Researcher: A proline in a loop of the target lies against both chains of our antibody Fv. The target is ferrous iron transport protein A from Candidatus Lokiarchaeota: MEPKFENSLQENKKIVPLVKRLIECSTGEKLKVLRVNAGYHAKRRLANLGIIPGVQIIKRKAAPFRGPIEVIVKGSLLVIGRGLAARIIVMIEKSK

The starting design is: VH: QVQLQQSGTELVMPGASVKMSCKASGYNSLEFWIHWVKQRPGQGLEWIGSILPIANLISHNEKFKGKATLTVDESSSTAYMQLSSLTSEDSAVYFCSRSMMSGHYLDYWGQGTSVTVSS VL: DIVLTQSPAILSVSPGERVSFSCRASQNINKYLHWYQQRTNESPRLIIKYASTLASGIPSRFSGSGSGTDFTLSINSVESEDIADYYCQQSLELPLTFGGGTKLELK

Here is the predicted structure of the unmutated complex.
Amino acid sequence: MEPKFENSLQENKKIVPLVKRLIECSTGEKLKVLRVNAGYHAKRRLANLGIIPGVQIIKRKAAPFRGPIEVIVKGSLLVIGRGLAARIIVMIEKSK
Amino acid sequence: QVQLQQSGTELVMPGASVKMSCKASGYNSLEFWIHWVKQRPGQGLEWIGSILPIANLISHNEKFKGKATLTVDESSSTAYMQLSSLTSEDSAVYFCSRSMMSGHYLDYWGQGTSVTVSS
Amino acid sequence: DIVLTQSPAILSVSPGERVSFSCRASQNINKYLHWYQQRTNESPRLIIKYASTLASGIPSRFSGSGSGTDFTLSINSVESEDIADYYCQQSLELPLTFGGGTKLELK
């Protein structure tokens, strides 16, 4: 069951929610996982790596020319293929 | 190609509720915000709230909390807005519109649903 | 809430004239300002996004400028089909807000 997020806090209430696919995010952005839009096996693999709704991740470097995506999840560095990164829906936590 | 088709005109009694629909077609509606906007006769536009199906996320104008309830049926690509405890102040045209996940400019609009709350 | 003040309330022009619409924000909104056209008995239509980017399918006679607090929509040669109400909208903060509108009419 995927959690429902809402702009109910005073700070969150003023911030326009910026939602992206992980593949679209910039290096250094602090992100919160909203949904993993993938099939059962891929979703299960990501969950085993700690990528589940509500978890904070930090996007690190993407290799140039369509390389894999590096993220930090709970202090651990993970490498995620671009196909899977396109299926991870995140909210930017330090948006204007 | 992109189309937002809204439900028809509603004539309702004070104190009642009304539920209107906005059916999306021609694009992957799960990946776009659906916004609801109120326009009273001869007046401007007021944002009510929005829902993003793929993220299961709702944003709303505090002014409309308790008045408007936003839902979506993903299988039919249809967004709904229910207005409760209707008064004459709720008589308006209600538009649905969409925006991209990461942007909040309203690039396509439905035709509007007119609600008249009888006196 | 961010207040958008549009002026004037009504613009009366002859066909072919240049016209400008003003939108002023109560605080700095960078370029998070969008413009819409609404003809009588129609839905709003996006004209300009992010202060100056022309929306798809919009004629080049429309242009937008400004950033921060002062924004302008311009039509360099008004045509009869441009008769409508025009609204600005900000997307920097929730709630999303619209200006009060400016009505464009022909003399």

Modeller: Every structure and verdict here is computed, and none is measured. Numbering runs sequentially along each chain, with no antibody scheme. Binder residues are marked VH or VL, and unmarked ones, like that proline, Pro17, are the target's.

Researcher: The first step makes VH A55Y and VL N30V. VH Ala55 in CDR-H2 touches Leu34, while VL Asn30 has no steady partner.

Modeller: The pair is predicted to weaken binding. The tyrosine adds Val19, Arg35 and Ile89, but VH Ile54 loses Ile89 and VH Glu31 its salt bridge to Arg21. The ring may crowd its neighbours.

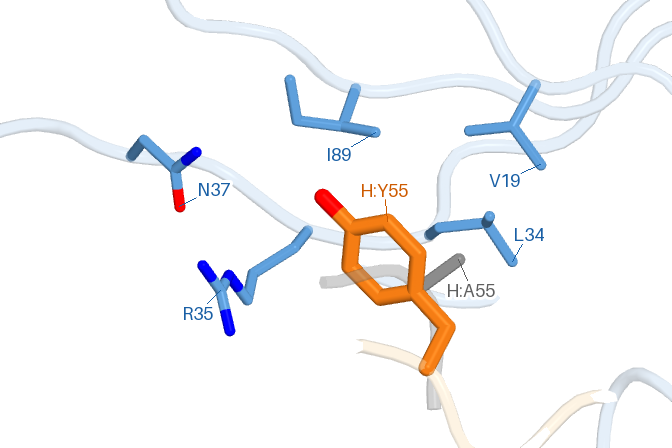
VH A55Y near Leu34, Arg35 and Ile89, with old side chains gray, new ones orange and target residues blue. The close-ups each come from a single predicted structure, whose polar contacts are dashed; the discussion ignores those that don't recur across predictions.

Researcher: What about VH W33G and S59P? VH Trp33 in CDR-H1 rests on Pro17, which VH Ser59 only grazes.

Modeller: They are predicted to diminish binding sharply, and no reliable complex emerges. Glycine removes an aromatic face suited to proline's ring, and the new proline may distort the backbone.

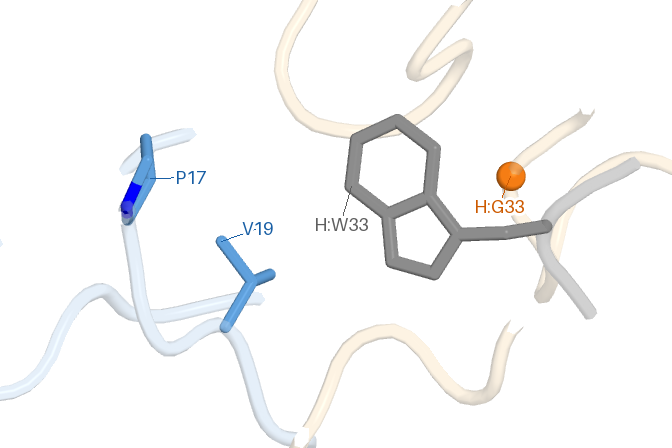
VH W33G beside Pro17 and Val19.

Researcher: Next, VH I54Q and VL L94Q. VH Ile54 touches Asn37 and Ile89, with a backbone hydrogen bond to Arg35. VL Leu94 in CDR-L3 covers Val16 and Pro17 and pairs backbones with Lys14.

Modeller: This is predicted to be harmful. VL Gln94 adds a hydrogen bond to Asn7, but VH Gln54 keeps only Ile89, and VH Met101 loses its backbone bond to Val19. Polar amides probably suit these hydrophobic spots poorly.

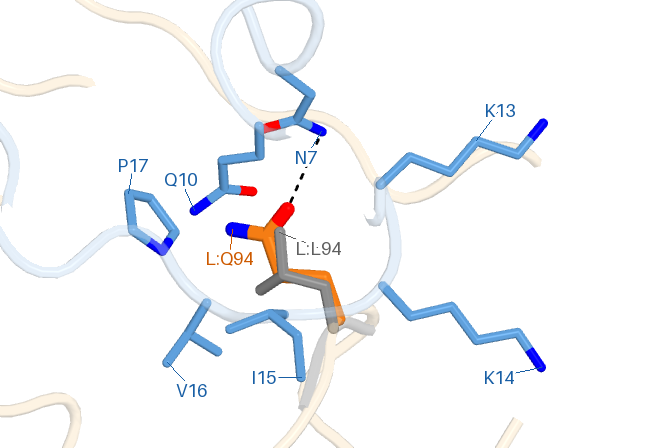
VL L94Q near Asn7, Lys14, Val16 and Pro17.

Researcher: And VH E31D with VL S91D? VH Glu31 forms a salt bridge with Arg21, and VL Ser91 brushes Val16.

Modeller: Together they are predicted to strengthen binding, and both carry forward. Their contacts stay the same, while VH Glu62 and VH Lys65 part from Lys13, ending an attraction and a repulsion. That leaves the gain unexplained.

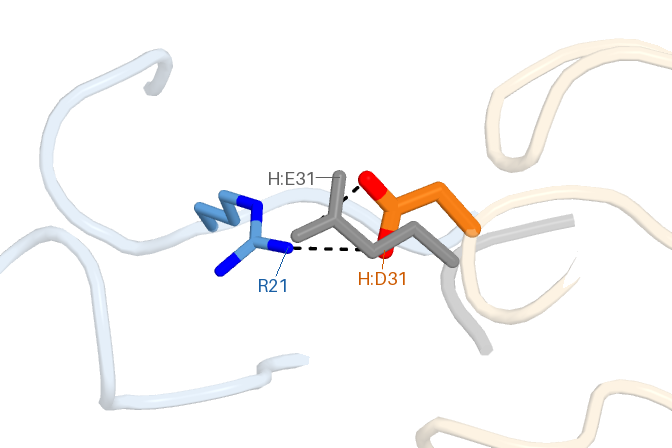
VH E31D facing Arg21.

Researcher: Now VH N56S and VL L94Y. VH Asn56 touches Lys4 and bonds to its backbone. VL Leu94 spans Lys14 to Pro17.

Modeller: Predicted binding hardly moves, so neither is kept. The serine meets Phe5 and Arg35, and the tyrosine cedes Ile15 to its neighbours. VH Trp33 and VH His104 let go of Pro17, so gains and losses may cancel.

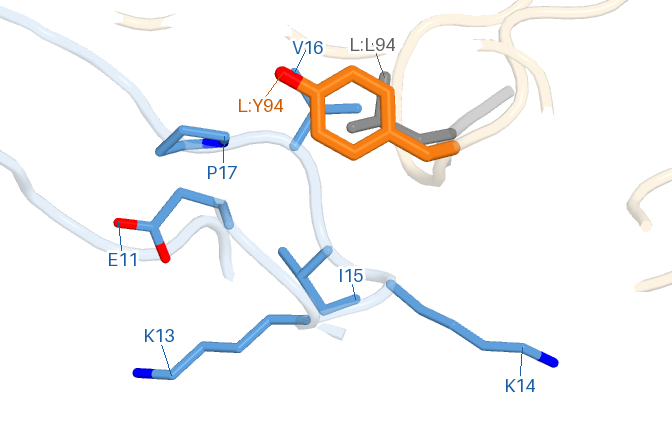
VL L94Y along Lys14, Ile15, Val16 and Pro17.

Researcher: What of VH A55V and M101R? VH Ala55 touches Leu34. VH Met101 in CDR-H3 lies on Val19 and Lys20, pairing backbones with Val19.

Modeller: This step is predicted to boost binding and becomes the best design so far. The valine extends to Arg35 and Ile89. The arginine keeps the pairing, adds a hydrogen bond to Val19's backbone and forms a salt bridge with Glu24, despite nearby Arg21. Compact hydrophobic filling and a long cationic reach could both contribute.

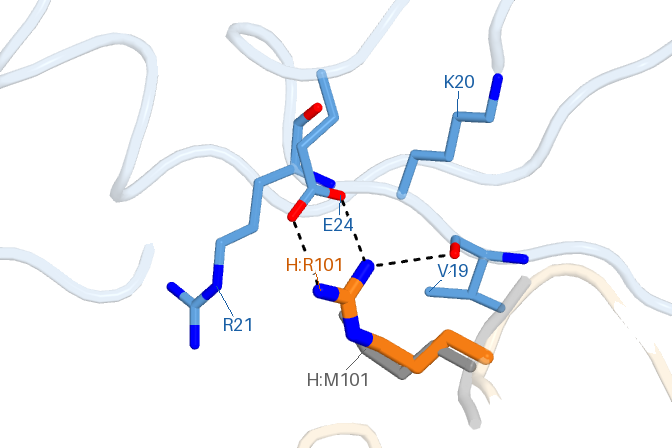
VH M101R among Val19, Lys20, Arg21 and Glu24.

Researcher: Then come VH L52E and R101K. VH Leu52 sits against Val19, and VH Arg101 holds Val19 and Glu24.

Modeller: They are predicted to be very harmful, leaving no dependable pose. Burying a carboxylate against valine is probably costly, and lysine may not reproduce arginine's hydrogen bonds.

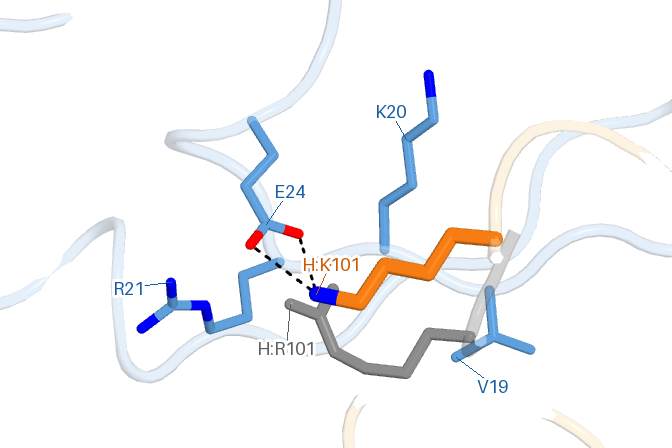
VH R101K near Val19, Arg21 and Glu24.

Researcher: How about VH W33F and L52F, where the old residues touch Pro17 and Val19 respectively?

Modeller: Binding is predicted to weaken. Both rings meet Val19 and VH Phe33 retains Pro17, but the Arg21 salt bridge and contacts with Lys20 and Ile89 disappear. Crowding around Val19 may displace the other loops.

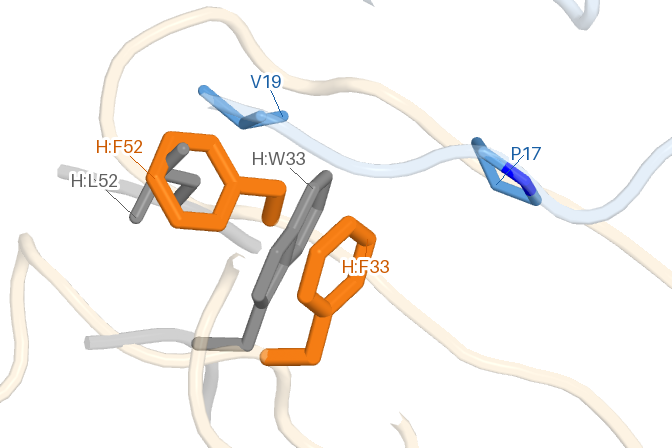
VH W33F and L52F over Pro17 and Val19.

Researcher: Suppose VH R101K comes with VH S102R. VH Arg101 links Val19 and Glu24, and VH Ser102 touches Lys20.

Modeller: The pair is predicted to diminish binding severely, with no credible pose. Lysine at VH 101 features in both such CDR-H3 collapses, which casts suspicion on it, though the added arginine could also repel Lys20.

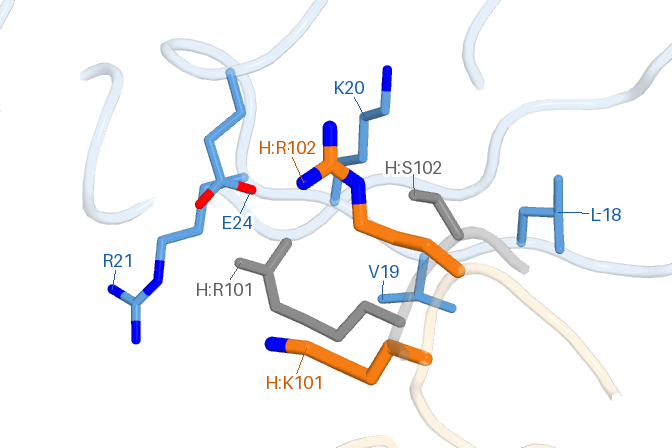
VH R101K and S102R near Val19, Lys20 and Glu24.

Researcher: Next are VH H104N and VL Y50W. VH His104 leans on Val16 and hydrogen-bonds to Pro17's backbone. VL Tyr50 has no lasting contact.

Modeller: They are predicted to weaken binding greatly. The asparagine only skims Val16, Pro17 and Lys94, the tryptophan finds no partner, and VH Trp33 loses Pro17. Histidine's ring probably provides packing and a donor together.

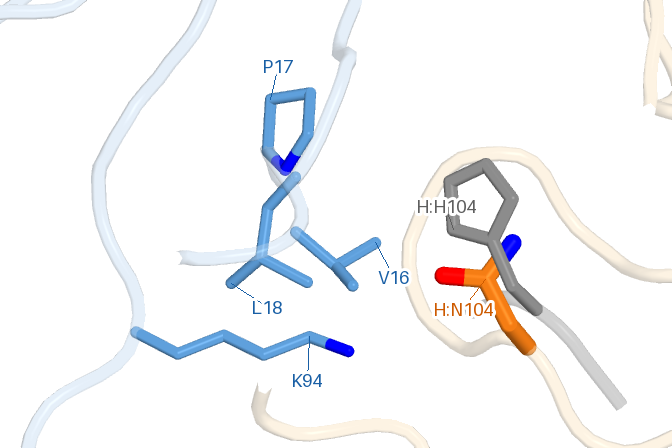
VH H104N beside Val16, Pro17 and Lys94.

Researcher: And VH S102K with VL L92I? VH Ser102 touches Lys20, and VL Leu92 hardly reaches Val16.

Modeller: That is predicted to be harmful. The lysine still meets Lys20, and the isoleucine gains Lys96. As with arginine at VH 102, a positive charge beside Lys20 may be unwelcome.

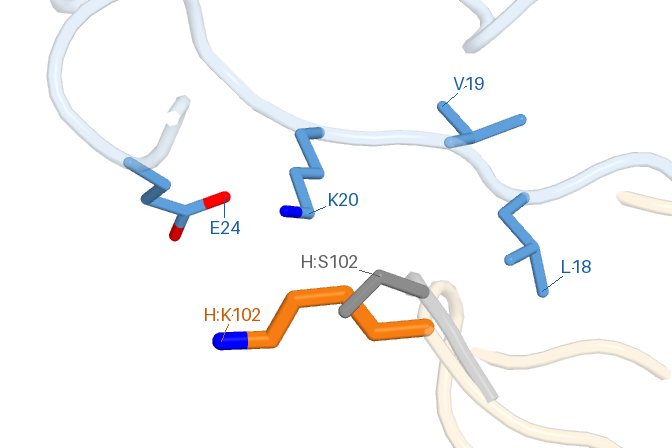
VH S102K near Lys20 and Glu24.

Researcher: What about VH H104L and VL Q27E? VH His104 engages Val16 and Pro17, while VL Gln27 has no regular partner.

Modeller: These replacements are predicted to diminish binding, despite a new salt bridge from VL Glu27 to Lys96. The leucine keeps Val16, but its side chain cannot hydrogen-bond to Pro17. Asparagine also lost that bond, suggesting it contributes.

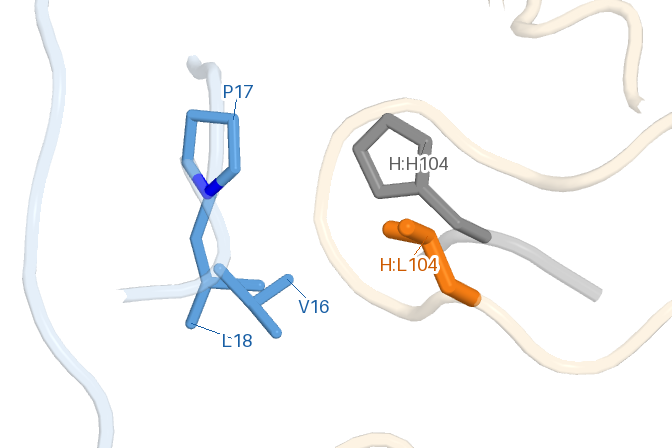
VH H104L beside Val16 and Pro17.

Researcher: Now VL E93S and L94Y. VL Glu93 grazes Lys14 and Val16, and VL Leu94 runs along Lys14 to Pro17.

Modeller: The combination is predicted to be highly harmful. The pose shifts, the tyrosine keeps only Ile15, the serine makes glancing contacts, and CDR-H3 loses bonds to Pro17 and Val19. Tyrosine was tolerated earlier in another background, so losing the acid near these lysines may matter.

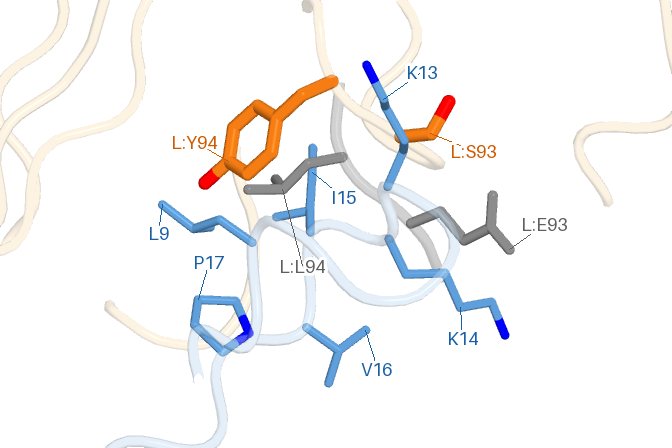
VL L94Y and E93S near Lys13, Lys14 and Ile15.

Researcher: How do VH D31E and W33F fare? VH Asp31 pairs with Arg21, and VH Trp33 covers Pro17.

Modeller: They are predicted to be harmless, with no gain, and are not kept. Both contacts survive, suggesting that either acid and either ring can serve. That points toward VH L52F in the earlier double phenylalanine step.

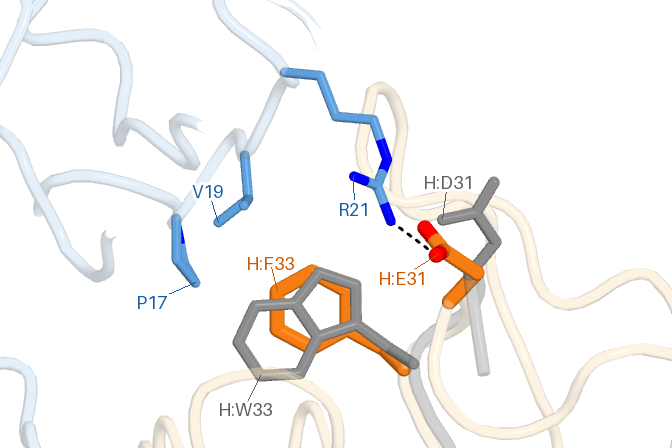
VH W33F and D31E with Pro17, Val19 and Arg21.

Researcher: And VH G103A with VL Y50P? VH Gly103 brushes Leu18, and VL Tyr50 makes no steady contact.

Modeller: Predicted binding stays about level, and the best design so far stands. The alanine still only brushes Leu18 and the proline has no partner, so both positions seem peripheral. VH His104 and VL Leu94 lose Pro17, however, so those contacts are not indispensable.

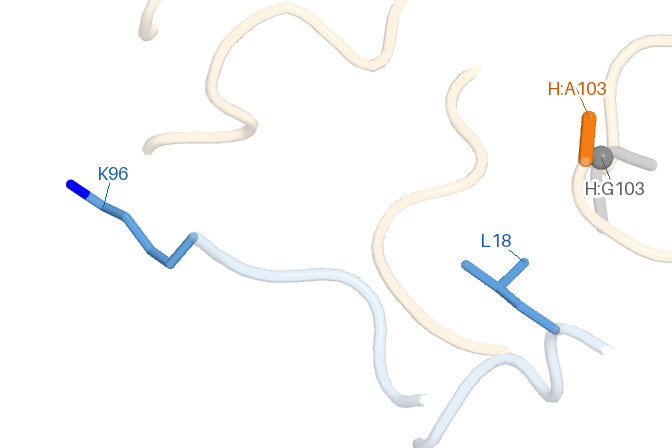
VH G103A near Leu18 and Lys96.

Researcher: Next, VH D31E and L57F. VH Asp31 bridges to Arg21, while VH Leu57 in CDR-H2 just skims Pro17, Val19 and Met91.

Modeller: This is predicted to strengthen binding, and both carry forward. The salt bridge persists, and the phenylalanine nestles among Phe5, Glu6, Pro17, Leu34 and Met91. VH Asn56 and VH Ile58 now pair backbones with Phe5, the latter also with Asn7. The ring probably fills a hollow that leucine left open, though it is not tested alone.

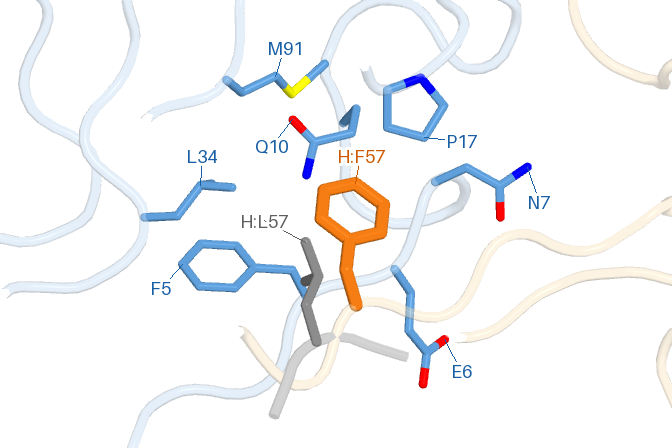
VH L57F among Phe5, Glu6, Pro17, Leu34 and Met91.

Researcher: What about VH W33K and VL L94Q? VH Trp33 lies on Pro17, and VL Leu94 touches Asn7 and Lys14 to Pro17.

Modeller: They are predicted to weaken binding markedly. The lysine trades packing for a hydrogen bond to Pro17's backbone, the glutamine loses Asn7 and Ile15, and VH Phe57 leaves Phe5 and Glu6. This patch apparently prefers nonpolar cover.

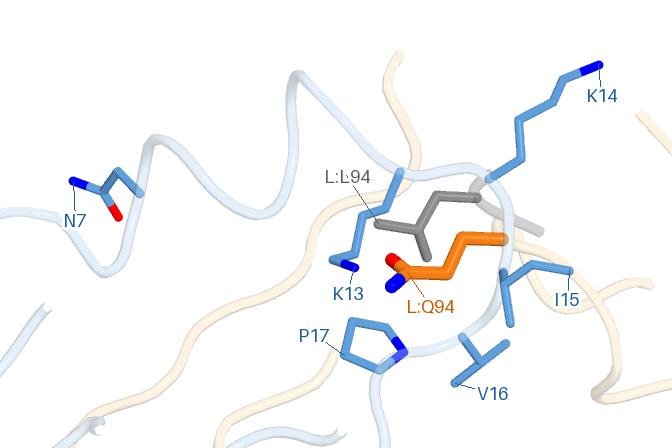
VL L94Q near Asn7, Ile15, Val16 and Pro17.

Researcher: And VH R101Y with VL E93N? VH Arg101 holds Val19 and Glu24. VL Glu93 touches Lys14 and forms a salt bridge with Lys96.

Modeller: The step is predicted to be severely harmful, and no trustworthy pose remains. Each replacement removes a charge from a salt bridge, so either could be responsible.

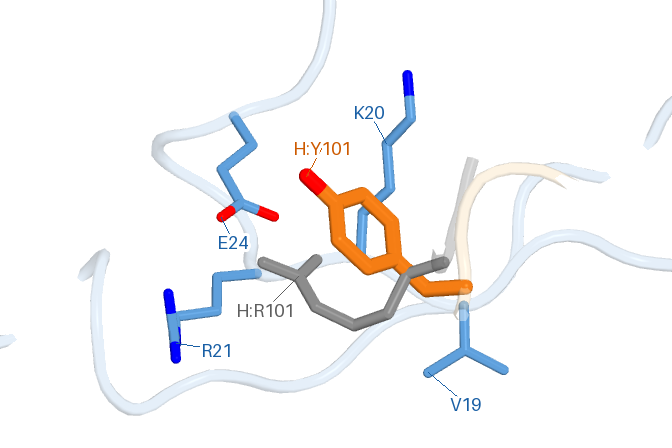
VH R101Y near Val19, Arg21 and Glu24.

Researcher: Which design is best overall?

Modeller: The one with VH A55V, L57F and M101R plus VL S91D, with VH 31 back to glutamate. It is predicted to bind far more strongly than the start, through a confidently modelled interface: VH: QVQLQQSGTELVMPGASVKMSCKASGYNSLEFWIHWVKQRPGQGLEWIGSILPIVNFISHNEKFKGKATLTVDESSSTAYMQLSSLTSEDSAVYFCSRSMRSGHYLDYWGQGTSVTVSS VL: DIVLTQSPAILSVSPGERVSFSCRASQNINKYLHWYQQRTNESPRLIIKYASTLASGIPSRFSGSGSGTDFTLSINSVESEDIADYYCQQDLELPLTFGGGTKLELK

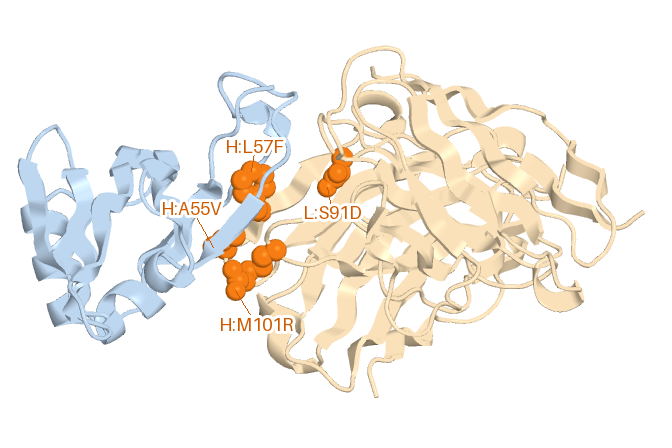
The final complex, with the target pale blue, the binder pale orange and side chains that differ from the start as orange spheres.

Researcher: What does this target want from a binder?

Modeller: With the caution that replacements always come in pairs, the predictions favor hydrophobic cover from Val16 to Val19: an aromatic at VH 33 and leucines at VH 52 and VL 94, supported by VH His104. Around Leu34, Ile89 and Met91, they favor VH Ile54, a compact VH Val55 and an aromatic at VH 57. Charges belong opposite their partners, with an acid at VH 31 for Arg21, arginine at VH 101 for Glu24 and glutamate at VL 93 for Lys96. They disfavor polar side chains on the hydrophobic patches, large rings at VH 52 or 55, lysine or tyrosine at VH 101, and positive charge beside Lys20.